A tyrosine sits midway along an exposed strand of the target, a glycosyltransferase family 2 protein from Enterobacteriaceae. That strand, a neighbouring helix and the surrounding loops form the site for a 126-residue nanobody. All structures and binding effects described here are inferred by computation, and none has been observed.

Target sequence: MSETSLVSVYITTRNRPDMLDRALASLTKQTFRNFEVLICNDNSEAKYLSYYTNVIEKYNNSFNGLVYIVNENTMGACYSRNILIHQAKGEFVTGLDDDDYFFRKDLNFLFHLVS

Starting nanobody: QVQLQESGGGLVMTGGSLRLSCAVSGRTDSILAMAWFRQAPGKEREFVSGMNGLSGTTYSADSVKDRFTISRDKTKNTVYLQMNSLKPEDTAVYYCAADARITNRPQTAPSDYDYWGQGTQVTVSS

Structure prediction before any mutation:
């Protein structure tokens, strides 16, 4: 993986805006910077809407590219991941479903080897 | 579930001005990216001007950026395109488009937008 290759990081999320916030915060701390972030909110309950919007606003200018999509119906992690992969512009694609707490460690490994 | 309706098209002389309106209805509590596209006869639909849903930052195609301005009145749920110094080359059907995806990148392709109006004709005569 070349040091100049764009990496697309996908994140699927449902009903856990606090976990999305933690994942995005972790991404801001990466030493490798040539990545875009693609997020799919898989029809979270309405009570989370303002929280998700606030999280996206918080990080809007933190990344080279940021895309946030909200499914109108619950479609599951695999469907949500496929939507994001079709939007991806990176030469390499990686990421986490919303149940994965190892996101920060995994990205550091990949970005460290590339950088 | 987002509906867009353009108005304000018509016939105008070269050098004239026209303001297009796009009424936005349906689920308008979402943050929406908005854009205007146009399609001249025999040509592909092309980007004219856009507005980022989150930041409100505007951007325009080079051919119009000194003459056309996109704006939004959130209290009326209406997006405008102010077109000044019109030329015959601006003759086209103008479309309002919207997208519920939030991005920090410019959206300049028709595939970037899920919702479309029916279009309004603008004709610029010499």
């Amino acid at each position: 993986m070349s040091e100049t290759s764009l990496v697309s990081v996908y994140i699927t999320t449902r009903n856990r805006p606090d976990m999305l916030d933690r994942a995005l915060a972790s991404l801001t701390k990466q030493t490798f910077r040539n990545f875009e972030v693609l997020i799919c909110n898989d029809n979270s309950e309405a009570k989370y809407l303002s929280y998700y919007t606030n999280v996206i606003e918080k990080y809007n200018n933190s990344f080279n590219g940021l895309v946030y999509i909200v499914n109108e119906n619950t479609m599951g992690a695999c469907y949500s991941r496929n939507i994001l992969i079709h939007q991806a512009k990176g030469e390499f694609v990686t990421g986490l479903d919303d149940d994965d707490y190892f996101f920060r460690k995994d990205l550091n490994f990949l970005f460290h080897l590339v950088s | 579930q987002v509906q867009l309706q353009e108005s304000g098209g018509g016939l105008v002389m070269t050098g004239g001005s026209l303001r297009l309106s796009c009424a936005v209805s349906g689920r308008t509590d979402s943050i929406l990216a908005m854009a205007w596209f146009r399609q001249a006869p025999g040509k592909e639909r092309e980007f004219v001007s856009g507005m980022n849903g989150l930041s409100g930052t505007t951007y325009s195609a080079d051919s119009v950026k000194d003459r056309f301005t996109i704006s939004r009145d959130k209290t009326k749920n209406t997006v405008y395109l102010q077109m000044n110094s019109l030329k015959p080359e601006d003759t086209a059907v103008y479309y309002c488009a919207a997208d519920a995806r939030i991005t920090n990148r410019p959206q300049t392709a028709p595939s970037d937008y899920d919702y479309w109006g029916q279009g309004t004709q603008v004709t610029v005569s010499s």

Numbering is sequential along each chain and follows no antibody scheme. At the start, the binder's CDR3 runs beside the target strand, pairing backbones with Leu66 and with that tyrosine, Tyr68, while CDR2 rests on the helix. Each candidate carries one binder mutation and is compared with the running best.

## Arginine at position 100

The first candidate has arginine in place of Ala100, a CDR3 residue with no lasting hold on the target. After this mutation, the binder is predicted to bind more tightly, and it becomes the running best. Arg100 pairs its backbone with the target's Val70, and the binder's Arg27 and Leu32 also gain contacts, though Arg105 loses a salt bridge to the target's Glu36. The benefit may come from longer strand pairing and a reseating of CDR1.

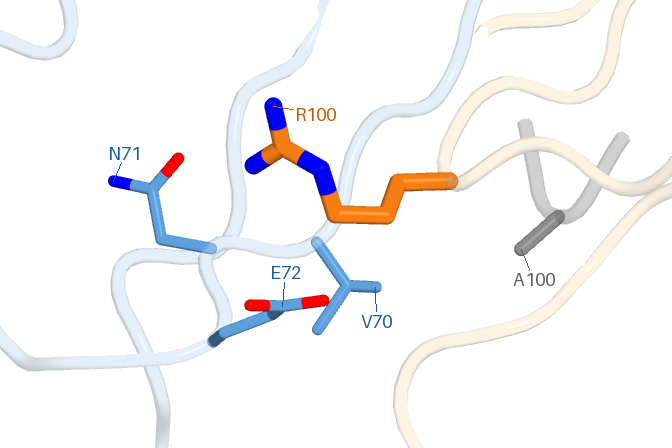
Arginine (orange) in place of Ala100 (gray), with the target's Val70, Asn71 and Glu72 (blue). These views use one predicted model apiece and draw its polar contacts as dashes; the text follows the consensus of the predictions, so the two can differ.

## Isoleucine at position 54

In CDR2, isoleucine is tried in place of Leu54, which rests against the target's Ile56 and Tyr68. The mutation is predicted to strengthen binding and is carried forward. Ile54 keeps those partners and adds Thr53 and Glu57, suggesting that branching nearer the backbone fits the helix surface more closely.

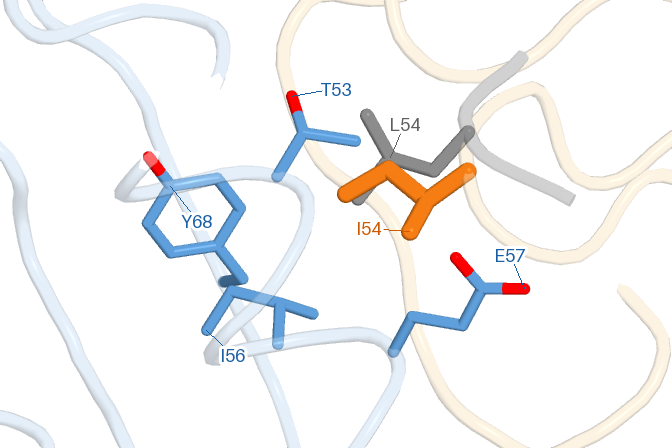
Isoleucine in place of Leu54, with the target's Thr53, Ile56, Glu57 and Tyr68.

## Histidine at position 27

This candidate has histidine in place of Arg27, a CDR1 residue that lies against the target's Glu72 and hydrogen-bonds to its backbone and to Asn43. As I read the prediction, the mutation is neutral for binding, and the running best stands. His27 retains none of these contacts, so the arginine's hydrogen bonds appear dispensable.

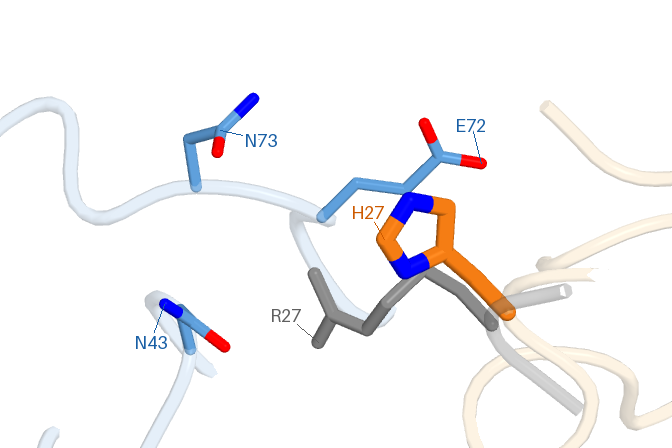
Histidine in place of Arg27, with the target's Asn43, Glu72 and Asn73.

## Glutamate at position 29

Glutamate is put in place of Asp29, a CDR1 residue that only grazes the target's Leu49. The computed result is that binding holds steady, and aspartate stays. Glu29 finds no stable partner; lengthening an acidic side chain at the rim probably matters little.

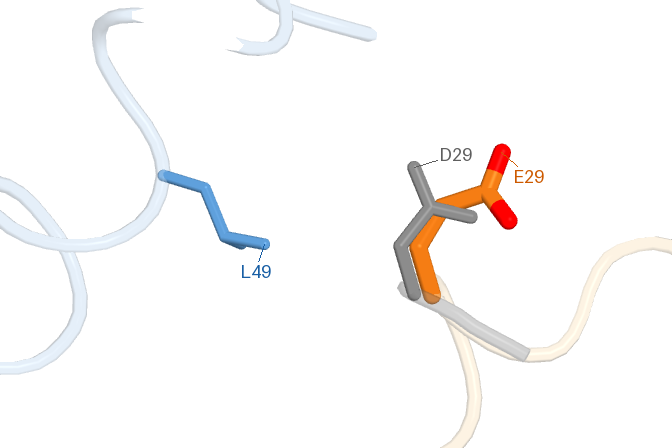
Glutamate in place of Asp29, with the target's Leu49.

## Tyrosine at position 100

The next mutation is tyrosine in place of Arg100, which hydrogen-bonds to the backbone of the target's Val70 and leans on Glu72. Per the model, it probably lowers affinity sharply, and it is discarded. Tyr100 still touches Glu72 but loses its bonds to Val70, while the binder's Ile54 lets go of Thr53 and Glu57. A rigid ring may disturb the strand pairing that flexible arginine supports.

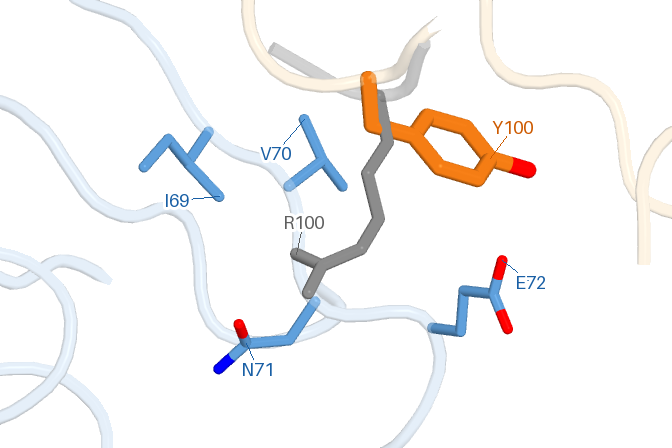
Tyrosine in place of Arg100, with the target's Ile69, Val70, Asn71 and Glu72.

## Serine at position 104

Here CDR3 has serine in place of Asn104, which nestles against the target's Asn60, Gly65 and Leu66 and hydrogen-bonds to the backbone of Asn60, Phe63 and Leu66. After this mutation, the binder is expected to bind more loosely, so asparagine stays. Ser104 keeps only the bonds to Leu66. Its hydroxyl is probably too short to reach across the loop as the amide does.

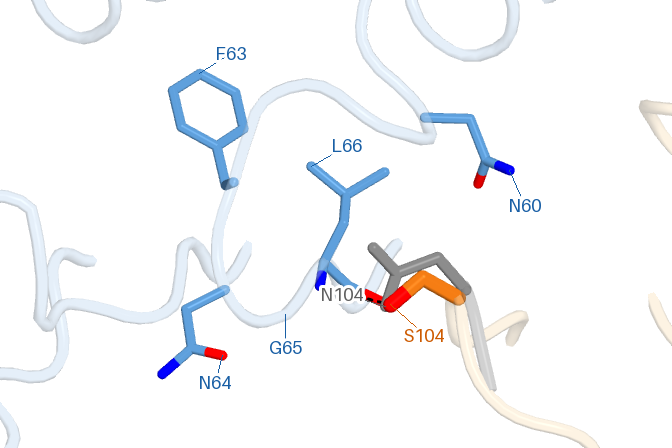
Serine in place of Asn104, with the target's Asn60, Phe63, Gly65 and Leu66.

## Valine at position 102

Valine is tried in place of Ile102, the CDR3 residue that pairs backbones with the target's Tyr68 and presses against it. The mutation strengthens modelled binding and enters the running best. Val102 makes the same contacts, so they do not explain the gain. A smaller side chain that still favours a strand may simply fit more easily.

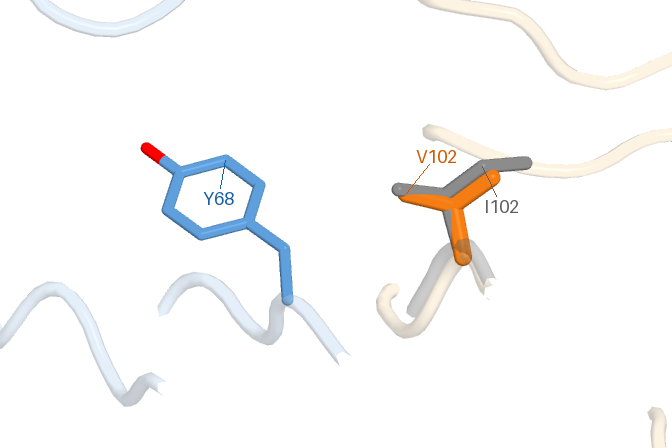
Valine in place of Ile102, with the target's Tyr68.

## Leucine at position 27

This candidate has leucine in place of Arg27, which rests on the target's Glu72 and hydrogen-bonds to its backbone. To my reading, it is a large predicted loss for binding, and arginine stays. Leu27 has no lasting contact. The binder's Ile31 meets the target's Thr53, but Leu32 and Ile54 leave Tyr68, and Arg100 loses its backbone pairing with Val70. Since histidine also gives up the Glu72 contacts without penalty, this wider disturbance is the likelier cause.

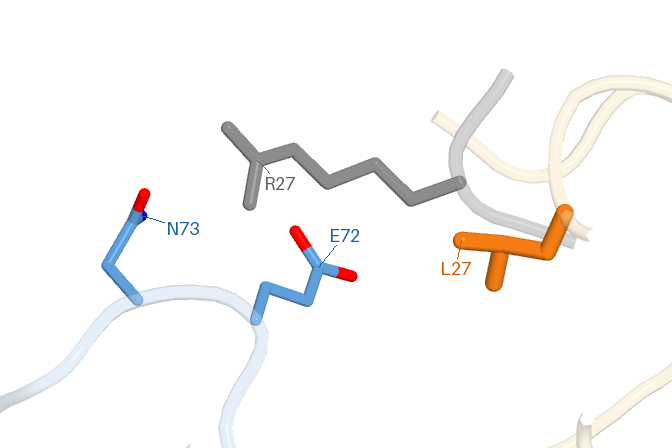
Leucine in place of Arg27, with the target's Glu72 and Asn73.

## Threonine at position 102

Threonine is put in place of Val102, which lies against the target's Tyr68 and pairs with its backbone. In the calculation, binding deteriorates, and valine is retained. Thr102 preserves both interactions, so contacts again offer no explanation. Threonine nearly matches valine in shape, which suggests that a hydroxyl is less welcome than a methyl beside the ring.

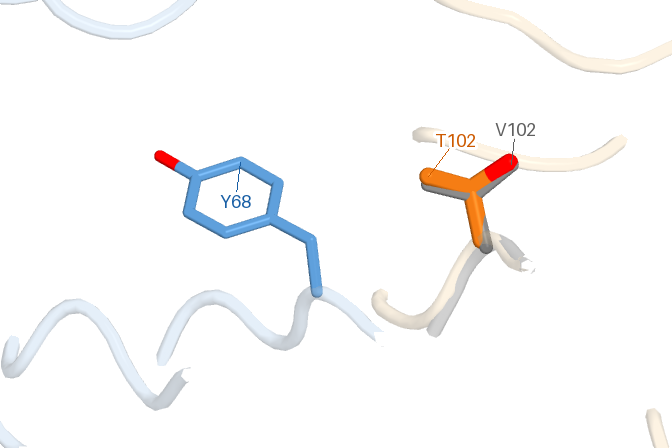
Threonine in place of Val102, with the target's Tyr68.

## Tyrosine at position 101

The next candidate has tyrosine in place of Arg101, a CDR3 residue that lies across the target's Val67 and Ile69 and hydrogen-bonds to Gln87. According to the model, this probably lowers affinity, and it is not kept. Tyr101 touches only Ile69. Arginine seems better suited because its long stem covers nonpolar residues while its tip reaches a polar one.

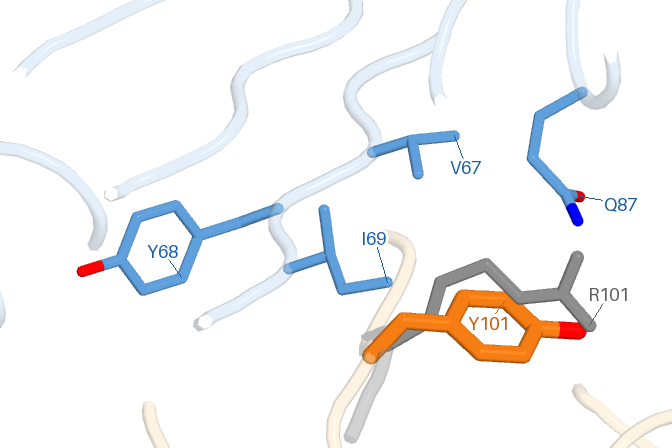
Tyrosine in place of Arg101, with the target's Val67, Tyr68, Ile69 and Gln87.

## Isoleucine at position 30

In CDR1, isoleucine is tried in place of Ser30, which just brushes the target's Val70 and Glu72. After this mutation, the binder is predicted to bind more tightly, and the candidate becomes the running best. Ile30 settles against both residues, while the binder's Arg27 no longer leans on Glu72. The larger nonpolar side chain probably covers surface that serine leaves exposed.

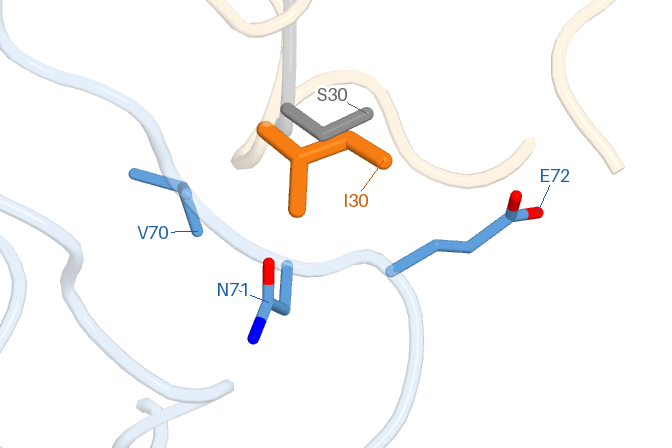
Isoleucine in place of Ser30, with the target's Val70, Asn71 and Glu72.

## Valine at position 31

One step along, valine is put in place of Ile31, which has no persistent target contact. The mutation leaves predicted binding essentially unchanged and is not adopted. Val31 also stays clear of the target, so the missing carbon presumably has no interface role.

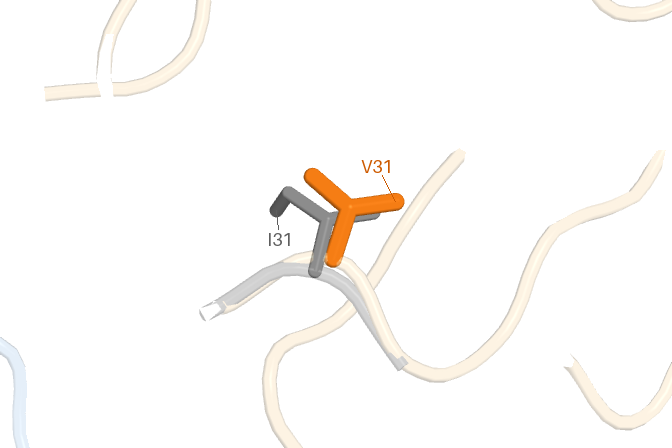
Valine in place of Ile31, with no target residue near enough to show.

## Glycine at position 105

This candidate has glycine in place of Arg105, a CDR3 residue whose positive charge sits near that of the target's Lys89. I read the mutation as making no real difference to computed binding, and arginine remains. Gly105 has no stable contact, and the binder's Leu32 picks up the target's Val70. The repulsion may be mild, or its removal may be offset by glycine's flexibility.

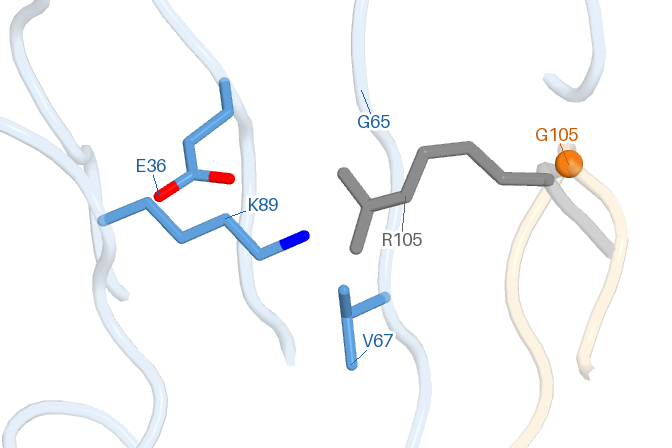
Glycine in place of Arg105, with the target's Glu36, Gly65, Val67 and Lys89.

## Leucine at position 110

Further along CDR3, leucine is tried in place of Pro110, which does not engage the target. The prediction is that binding holds steady, so the running best stands. Leu110 likewise finds no partner, although the binder's Thr103 gains a hydrogen bond to the backbone of the target's Leu66. The interface apparently does not depend on proline's rigidity here.

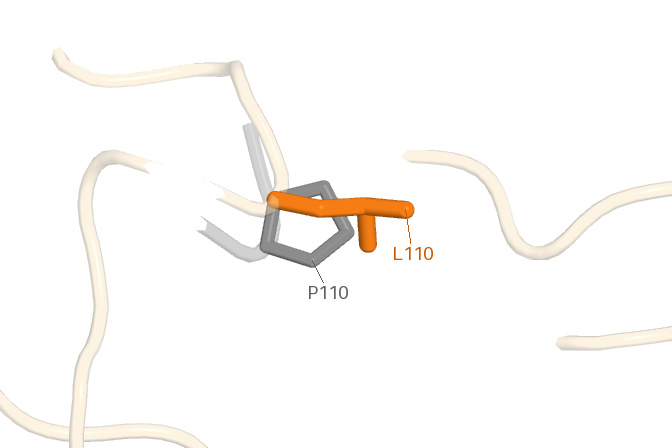
Leucine in place of Pro110, with no target residue in view.

## Valine at position 27

Valine is put in place of Arg27, which here hydrogen-bonds to the target's Asn43 and the backbone of Glu72. Per the model, affinity probably falls steeply, and the mutation is dropped. Val27 has no lasting contact. The binder's Asp29 and Ile31 gain contacts, while Ile30 leaves the target's Glu72, Leu32 leaves Tyr68 and Ile54 leaves Thr53. As with leucine, an aliphatic residue seems to reposition CDR1 in a way that polar histidine does not.

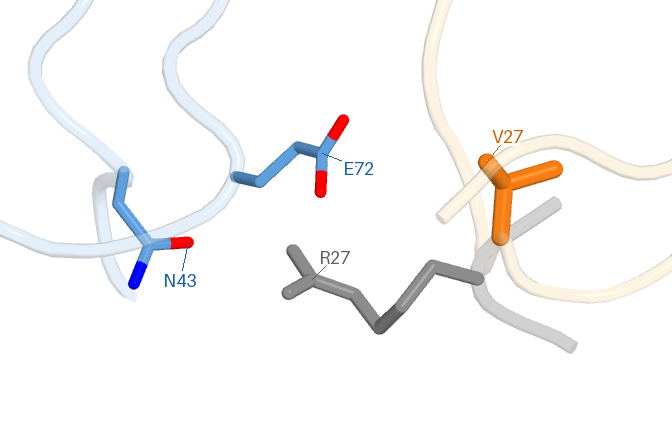
Valine in place of Arg27, with the target's Asn43 and Glu72.

## Leucine at position 34

This candidate has leucine in place of Met34, a CDR1 residue with no regular target contact. After the mutation, the binder is expected to bind as before, and methionine stays. Leu34 also stays off the target, and the binder's Tyr115 loses a hydrogen bond to the target's Glu72. The similar hydrophobic side chains are probably interchangeable here.

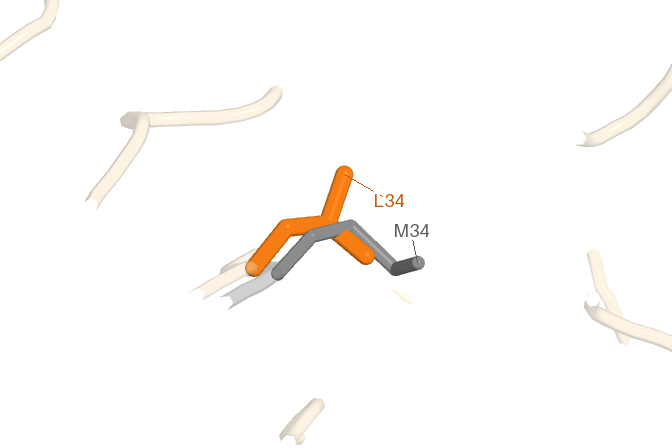
Leucine in place of Met34, with no target residue close enough to appear.

## Alanine at position 99

Alanine is tried in place of Asp99, a CDR3 residue without a stable target partner. The mutation leaves modelled binding about the same and is not carried forward. Ala99 has no partner either, though the binder's Leu32 and Arg100 gain contacts with the target's Val70 and Glu72, respectively. The negative charge appears unnecessary.

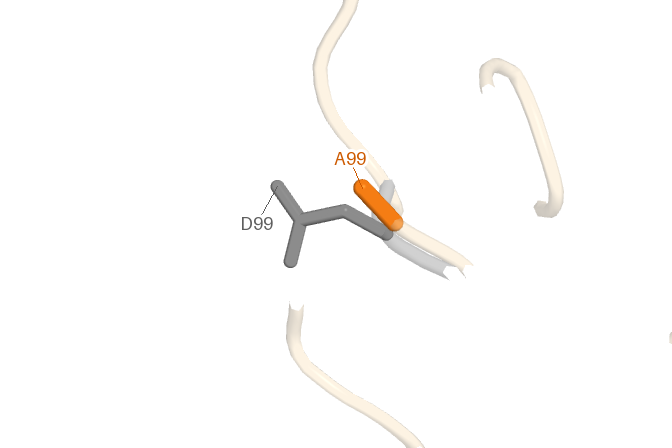
Alanine in place of Asp99, with no target residue nearby to display.

## The resulting design

The best design overall combines Ile30, Ile54, Arg100 and Val102. It is predicted to bind far better than the starting nanobody, and its interface is modelled with confidence.

Final nanobody: QVQLQESGGGLVMTGGSLRLSCAVSGRTDIILAMAWFRQAPGKEREFVSGMNGISGTTYSADSVKDRFTISRDKTKNTVYLQMNSLKPEDTAVYYCAADRRVTNRPQTAPSDYDYWGQGTQVTVSS

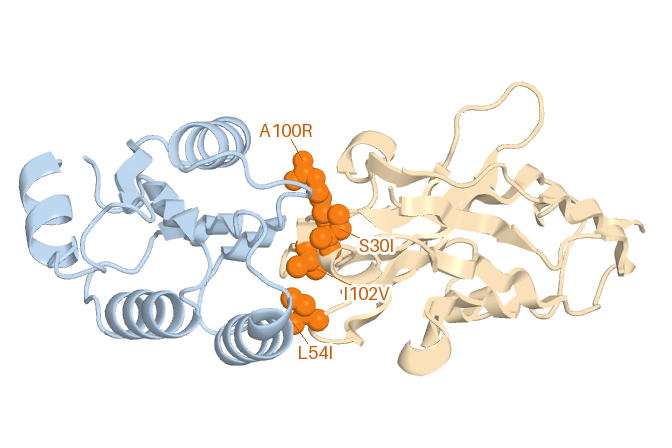
The whole final complex, with the target pale blue, the binder pale orange and side chains that differ from the start as orange spheres.

## What the target asks of a binder

The predictions favour a CDR3 whose backbone pairs with the target's Leu66, Tyr68 and Val70. Along it, the binder does best with long, flexible arginines at 100 and 101, a small nonpolar valine at 102, and an asparagine at 104 whose amide reaches the backbone of the target's Asn60 and Phe63. On the flanks, they favour isoleucine at binder position 54, between the target's helix and Tyr68, and at 30, over its Val70 and Glu72. Binder position 27 appears to need a polar side chain, either arginine or histidine.

The predictions argue most strongly against leucine or valine at binder position 27 and tyrosine at 100, and also against tyrosine at 101, threonine at 102 and serine at 104. Positions 29, 31, 34, 99, 105 and 110 each tolerate the one mutation tried, without a predicted gain.